Mutations in a nanobody against a cupin domain

The target is Cupin type-2 domain-containing protein: MRDFPEFMKSSLNRISSKEQNTKDIEGYFYNGADGSQMAFWTCHSDRISKKHTHEFVEYMVCVSGQYTVIMNDKEYVLNPGDEILIPKGTEQWGKCIAGTRTIHAFGGKRIHGESES

The starting binder is a nanobody, numbered sequentially like the target: QVQLVESGGGLVQAGGSLRLSCAASGFTSDTLYSAWFRRAPGKEREFVAAIRWIGGTTYYTDSVKGRFTISRDHAKNTVSLQMNSLRPEDTAVYYCARAIFFSRKELTMNDPYWGQGTRVTVSA

The predicted pose of the binder on its target:
């Protein structure tokens, strides 16, 4: 997947910068009927995320580039095709190189969407 | 309590076959991969085979490719290792492992759940 498909680029699916732990990344999300979410991110430059914790499980796969997840003082280096399951309640952060693309599944609501008038 | 229990080890002549099994119990969370590692006398534990639970993609260390087959059974929550054309160099304690991460490039797992091991002895 070289770019986001046209149907993903809806403004209703765009992840706002307020809801991202990493500056200057591009993301789109979809809601599951069961309250889960799927998100697609592209990191356009080398970035480091803020530390964060989720009250639900997170699955992540690296599509291109390289994403490193840090949790429990351990590094997990994801090359294209590598995946990880991040347990509920785990404090994590990450780093990516320019051009890194990742897909995430959240076992709950990670992204609330912008509601701005 | 999470437990992994290996079975199927034993003494076998070179060229023979064995099938190892790994039963899981007490798991409260999902994991992505199961694997077999082995430790020969006086050596460090080494990777043998891994399988992704969803989709069934498999990985093998070079010395066992074409001889060993890893498989999994979702209904029984078990992982198996079919070992054919056994060699004396395959003599080791075999450990089942299960983890949230498997490095496809390095053929390693970070912080897996481990079984207690089952001994395989291959006589000349």
């Amino acid at each position: 997947m070289r770019d986001f498909p046209e149907f993903m680029k809806s403004s209703l699916n765009r992840i706002s910068s307020k809801e991202q732990n990493t500056k200057d990344i591009e993301g789109y999300f979809y809601n599951g009927a069961d309250g889960s979410q799927m998100a697609f991110w592209t990191c356009h430059s080398d970035r480091i995320s803020k530390k964060h914790t989720h009250e639900f499980v997170e699955y992540m796969v690296c599509v291109s580039g390289q994403y490193t997840v840090i949790m429990n003082d351990k590094e997990y280096v994801l090359n294209p095709g590598d995946e990880i399951l991040i347990p509920k309640g785990t404090e994590q952060w990450g780093k990516c190189i320019a051009g890194t693309r990742t897909i995430h599944a959240f076992g709950g609501k990670r992204i609330h969407g912008e509601s701005e008038s | 309590q999470v437990q992994l229990v290996e079975s199927g080890g034993g003494l076998v002549q070179a060229g023979g076959s064995l099938r190892l099994s790994c039963a899981a119990s007490g798991f409260t969370s999902d994991t992505l991969y199961s694997a077999w590692f082995r430790r020969a006398p006086g050596k460090e534990r080494e990777f043998v085979a891994a399988i992704r639970w969803i989709g069934g993609t498999t990985y093998y260390t070079d010395s066992v490719k074409g001889r060993f087959t890893i498989s999994r059974d979702h209904a029984k929550n078990t992982v198996s290792l079919q070992m054919n054309s056994l060699r004396p160099e395959d003599t080791a304690v075999y450990y089942c492992a299960r983890a949230i991460f498997f490095s496809r490039k390095e053929l390693t797992m970070n912080d897996p759940y481990w079984g207690q091991g089952t001994r395989v002895t291959v006589s000349a």

All structures and binding effects here are computed, not measured.

The short version for binder mutations p.Asp30Leu and p.Arg52Asn: likely much worse binding than the starting design. Arg52 in CDR2 forms a salt bridge with target Glu83, whereas Asp30 in CDR1 only grazes target Leu85. The variant cannot be placed reliably on the target. A short, neutral asparagine cannot keep the charge pair, a plausible cause, although neither mutation is tested alone.

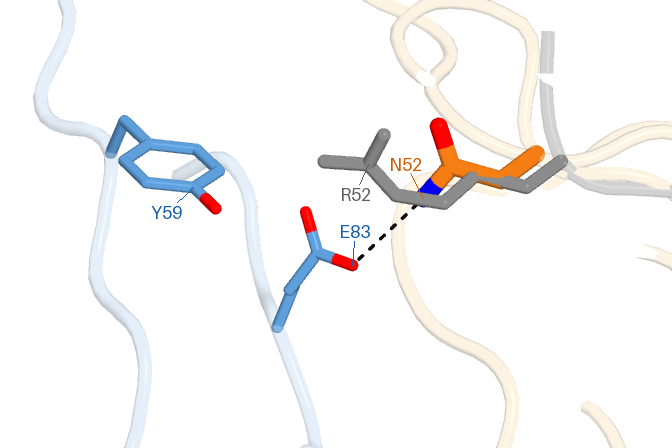
Binder p.Arg52Asn, with the old side chain gray, the new one orange, and target Tyr59 and Glu83 blue. These views use one predicted model apiece and draw its polar contacts as dashes; the discussion ignores those that don't recur across predictions.

Compared with the running best, p.Leu32Gly with p.Tyr33Leu produces far looser predicted binding. In CDR1, Leu32 rests against target Tyr59, Glu83, Ile84 and Leu85, and Tyr33 hydrogen-bonds to that same glutamate. No dependable complex emerges, presumably because the pair removes both a nonpolar side chain and a hydrogen-bonding hydroxyl.

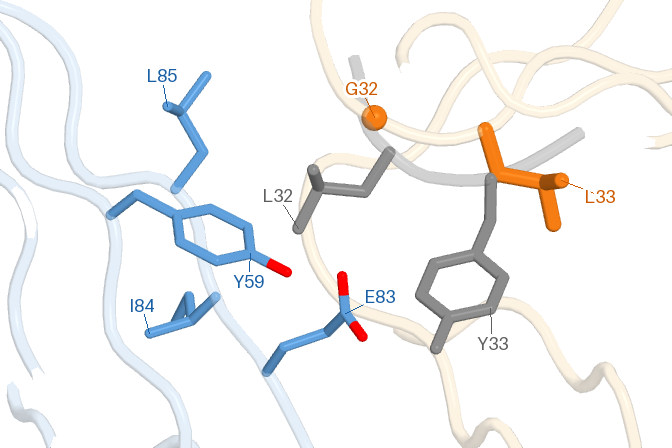
Binder p.Leu32Gly and p.Tyr33Leu with target Tyr59, Glu83, Ile84 and Leu85.

From what the model says, p.Phe101Trp with p.Thr108Arg likely enhances binding, and this variant becomes the running best. Phe101 in CDR3 lies against target Tyr76, Leu78 and Ile84. Tryptophan trades the Leu78 contact for Val77 and hydrogen-bonds to its backbone, something phenylalanine's ring cannot do. Binder Arg108 brushes target Glu75, where threonine had no lasting contact. Elsewhere, binder Arg104 gains a hydrogen bond to the backbone of target Pro80 and a salt bridge with target Asp82, while binder Asn110 settles against target Lys74. The credit cannot be divided between the mutations.

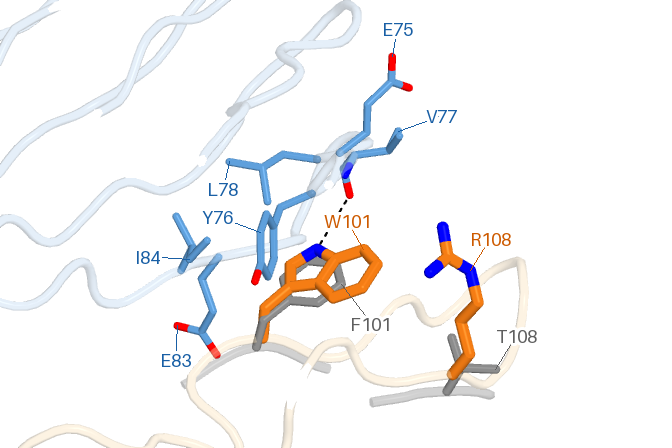
Binder p.Phe101Trp and p.Thr108Arg with target Glu75, Tyr76, Val77, Leu78 and Ile84.

The p.Leu32His and p.Lys105His variant is predicted to be far less able to bind the target. Its position on the target is uncertain. Binder Lys105 only skims target Asn79, so the likelier problem is a polar ring replacing binder Leu32 beside the largely nonpolar Tyr59, Ile84 and Leu85 of the target.

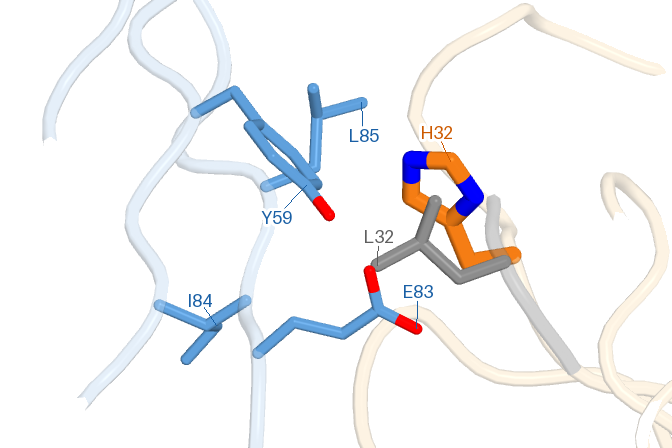
Binder p.Leu32His with target Tyr59, Glu83, Ile84 and Leu85.

As for p.Ile100Ala with p.Trp101Val, the binder is expected to hold the target much more loosely. Binder Ile100 contacts target Ile84 and pairs backbone to backbone with target Leu85, while the neighboring tryptophan covers target Tyr76, Val77 and Ile84. No convincing arrangement is found once both shrink, probably because too little nonpolar surface remains to cover these strands.

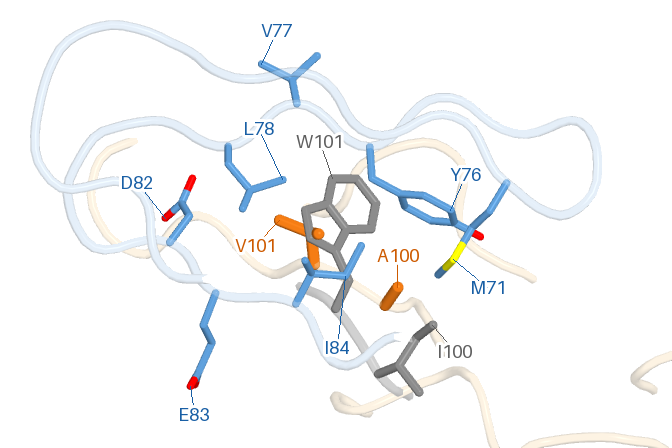
Binder p.Ile100Ala and p.Trp101Val with target Tyr76, Val77, Leu78 and Ile84.

The short version for p.Ser29Asp: likely better binding, and the mutation is carried forward. Serine and aspartate at this CDR1 position both make only glancing contact with target Leu85, so the contacts do not explain the gain.

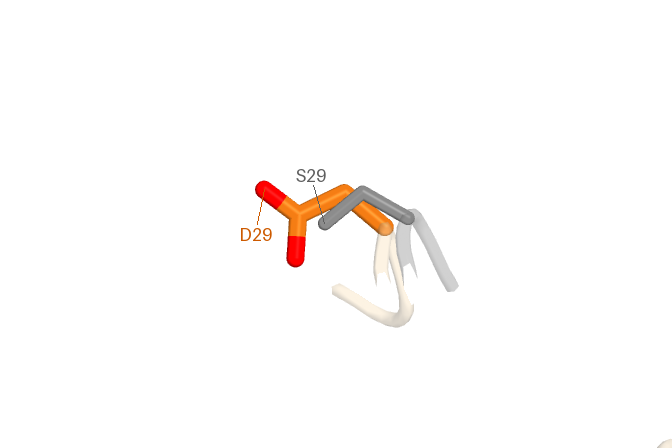
Binder p.Ser29Asp, with no target residue near enough to draw.

Set against the running best, p.Trp53Leu with p.Glu106Asp produces tighter computed binding, and both are kept. The first trims a bulky CDR2 side chain, and the second shortens an acidic one in CDR3. Neither position steadily touches the target before or after, which leaves the reason open.

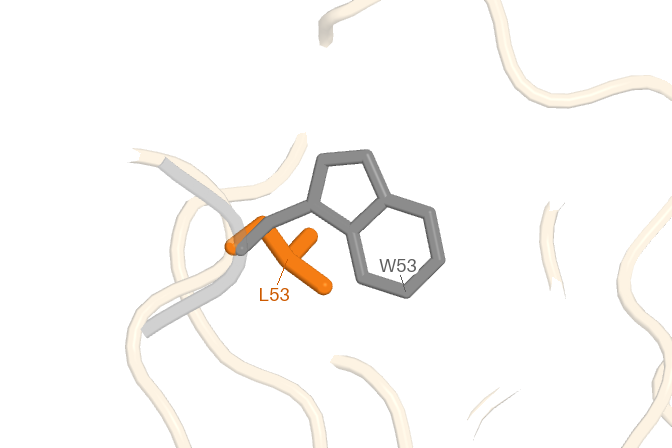
Binder p.Trp53Leu, with no target residue close enough to show.

According to the model, p.Arg104Ser with p.Lys105His likely diminishes binding greatly. Binder Arg104 engages target Pro80, Gly81 and Asp82, where a loop enters a strand. Serine, short and uncharged, scarcely reaches the aspartate. Binder His105 grazes target Asn79, as lysine did, and also Asp82, while binder Asn110 loses its contact with target Lys74. The arginine's missing salt bridge and hydrogen bond are the likeliest cause.

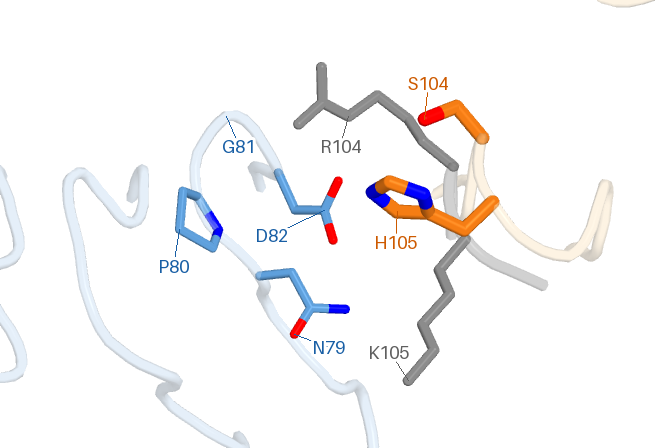
Binder p.Arg104Ser and p.Lys105His with target Asn79, Pro80, Gly81 and Asp82.

The p.Ile100Val and p.Trp101Phe variant is expected to leave the nanobody much less able to bind. Binder Val100 keeps isoleucine's partners and its backbone hydrogen bond. Binder Phe101 spreads over target Tyr76, Val77, Leu78, Asp82 and Ile84, but the hydrogen bond to Val77 disappears, as does the contact between binder Asn110 and target Lys74. Broader packing apparently does not replace the indole's hydrogen bond, though the smaller valine may share the blame.

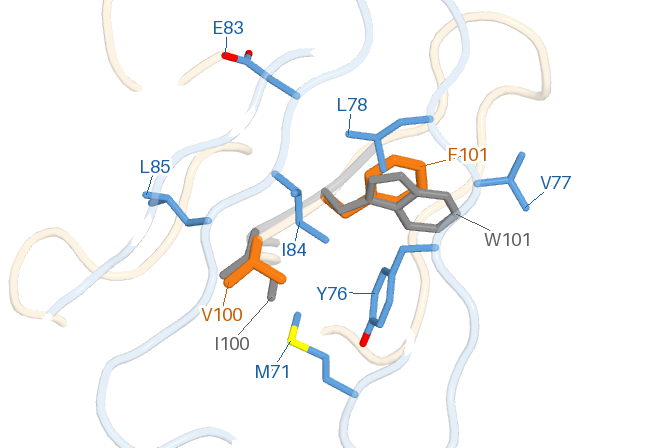
Binder p.Ile100Val and p.Trp101Phe with target Tyr76, Val77, Leu78, Ile84 and Leu85.

With p.Thr57Ser and p.Ile100Leu, the nanobody is predicted to bind the target more loosely. Position 57 in CDR2 has no stable target contact in either form. Binder Leu100 keeps the backbone bond and packing with target Leu85 but exchanges target Ile84 for Pro87. Isoleucine, which branches closer to the backbone, may fit this strand better, although the mutation is not isolated.

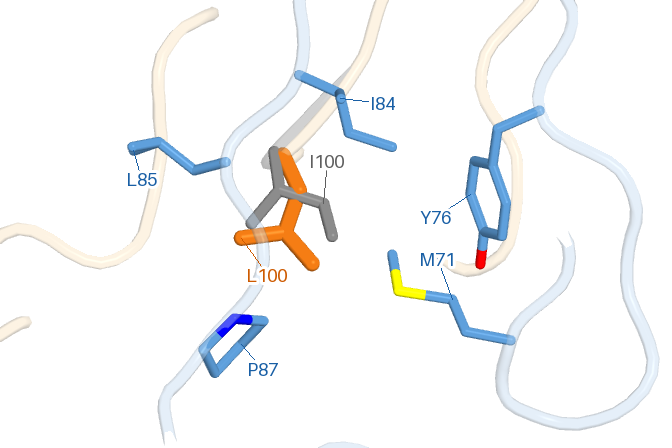
Binder p.Ile100Leu with target Ile84, Leu85 and Pro87.

The short version for p.Ile100Glu with p.Arg104Gly: likely far worse binding. The model settles on no trustworthy complex. Glutamate would bring a charge against nonpolar target Ile84 and Leu85, and glycine has no side chain to offer target Asp82, so either could be responsible.

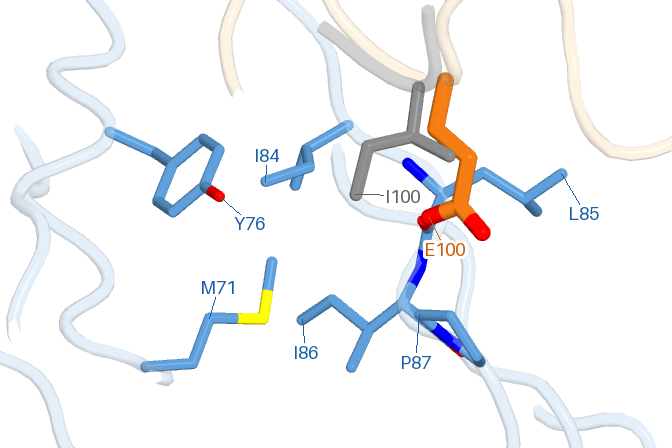
Binder p.Ile100Glu, laid onto the earlier design's pose, with target Ile84, Leu85, Ile86 and Pro87.

Relative to the running best, p.Asn110Gly produces much looser modelled binding. Asn110 in CDR3 lies against target Lys74 and Tyr76 and hydrogen-bonds to the backbone of target Glu75. Glycine retains only a faint touch on the tyrosine. Because the mutation stands alone, it suggests that this small polar residue is an important anchor on the strand.

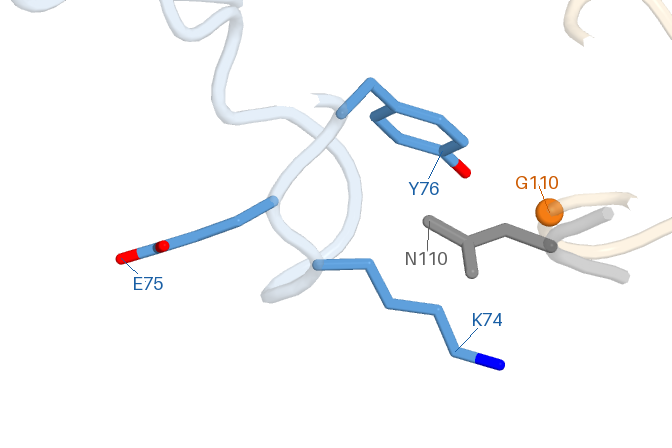
Binder p.Asn110Gly with target Lys74, Glu75 and Tyr76.

From what the model says, p.Arg104Tyr likely diminishes binding sharply. No reliable placement is obtained. Tyrosine is large and can donate a hydrogen bond, but it lacks the flexibility and positive charge that appear to suit arginine to the target's Pro80 backbone and Asp82.

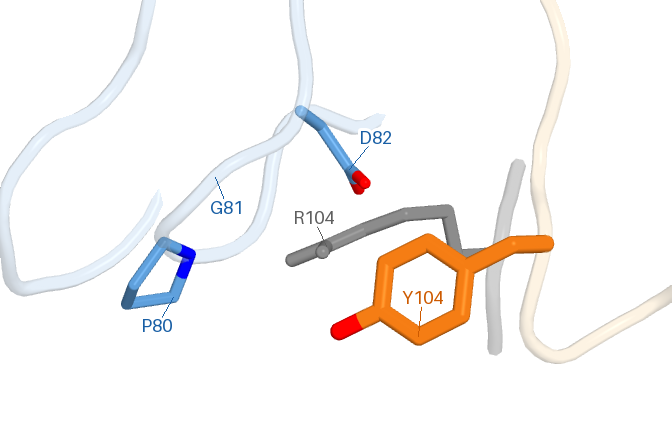
Binder p.Arg104Tyr with target Pro80, Gly81 and Asp82.

The p.Arg104Glu variant is predicted to leave the nanobody far less able to bind. Glutamate makes no lasting target contact, and binder Trp101 loses its packing against target Val77. Repulsion from target Asp82 may contribute, but neutral replacements also fare badly, so the common thread seems to be the loss of arginine's own interactions.

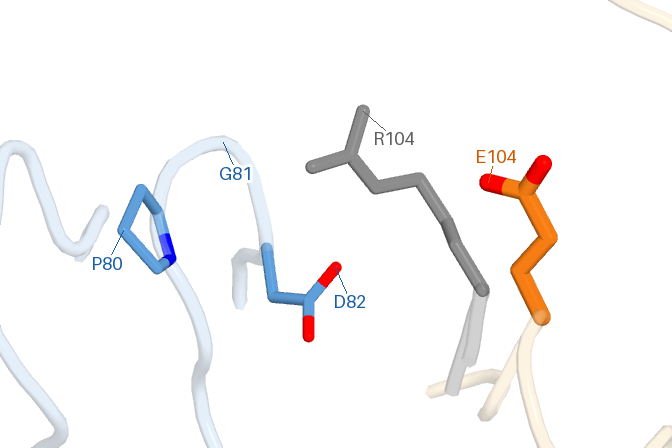
Binder p.Arg104Glu with target Pro80, Gly81 and Asp82.

As for p.Leu32Ser with p.Arg52Thr, the binder is expected to hold the target far more loosely. Both original side chains lean on target Glu83, and the variant has no well-defined binding position. Small polar replacements probably supply neither leucine's nonpolar packing nor arginine's salt bridge.

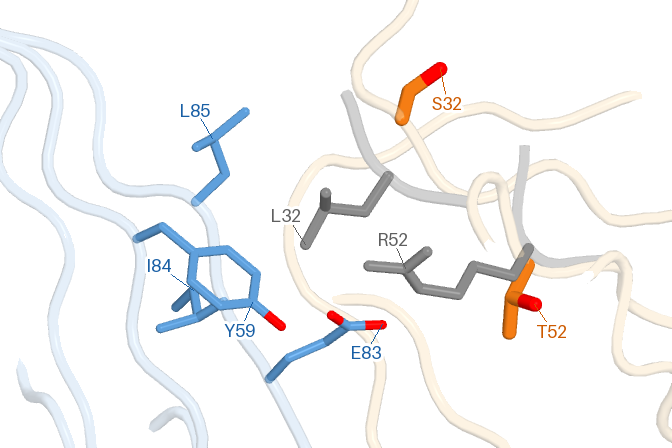
Binder p.Leu32Ser and p.Arg52Thr, laid onto the earlier design's pose, with target Tyr59, Glu83, Ile84 and Leu85.

The best design overall carries p.Ser29Asp, p.Trp53Leu, p.Phe101Trp, p.Glu106Asp and p.Thr108Arg. Its predicted binding is far better than that of the starting nanobody, and its interface is modelled with moderate confidence.

Its sequence is: QVQLVESGGGLVQAGGSLRLSCAASGFTDDTLYSAWFRRAPGKEREFVAAIRLIGGTTYYTDSVKGRFTISRDHAKNTVSLQMNSLRPEDTAVYYCARAIWFSRKDLRMNDPYWGQGTRVTVSA

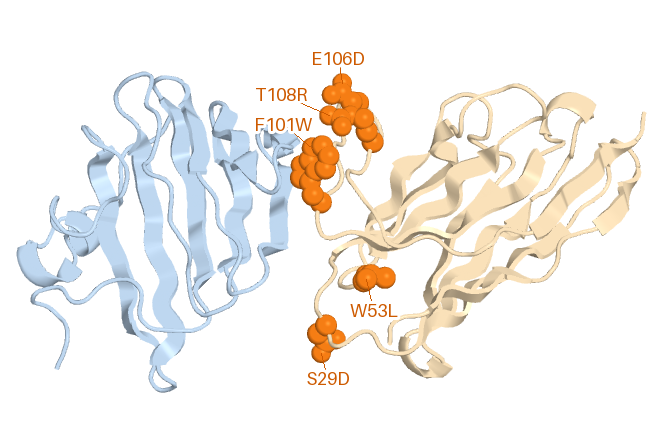
The final complex, with the target pale blue, the binder pale orange, and side chains that differ from the start as orange spheres.

The predictions favor a binder that covers the target's nonpolar strand residues while pairing with nearby backbone groups and charges. In CDR3, that means Ile100 against target Ile84 and Leu85, and Trp101 over target Tyr76 with a hydrogen bond to the target's Val77 backbone. Single mutations give the clearest support to a long, positive Arg104 facing target Asp82 and a hydrogen-bonding Asn110 along target Lys74 to Tyr76. Binder Asp111 also pairs with that lysine, but is never varied.

Around target Glu83, the predictions favor keeping the binder's nonpolar Leu32, hydrogen-bonding Tyr33 and positive Arg52, though this evidence comes only from paired mutations. They argue against shrinking the anchors, removing or reversing the charges of binder Arg52 and Arg104, or putting polar side chains at binder positions 32 and 100. Even conservative changes at the center appear costly, while positions with little or no target contact can offer predicted gains.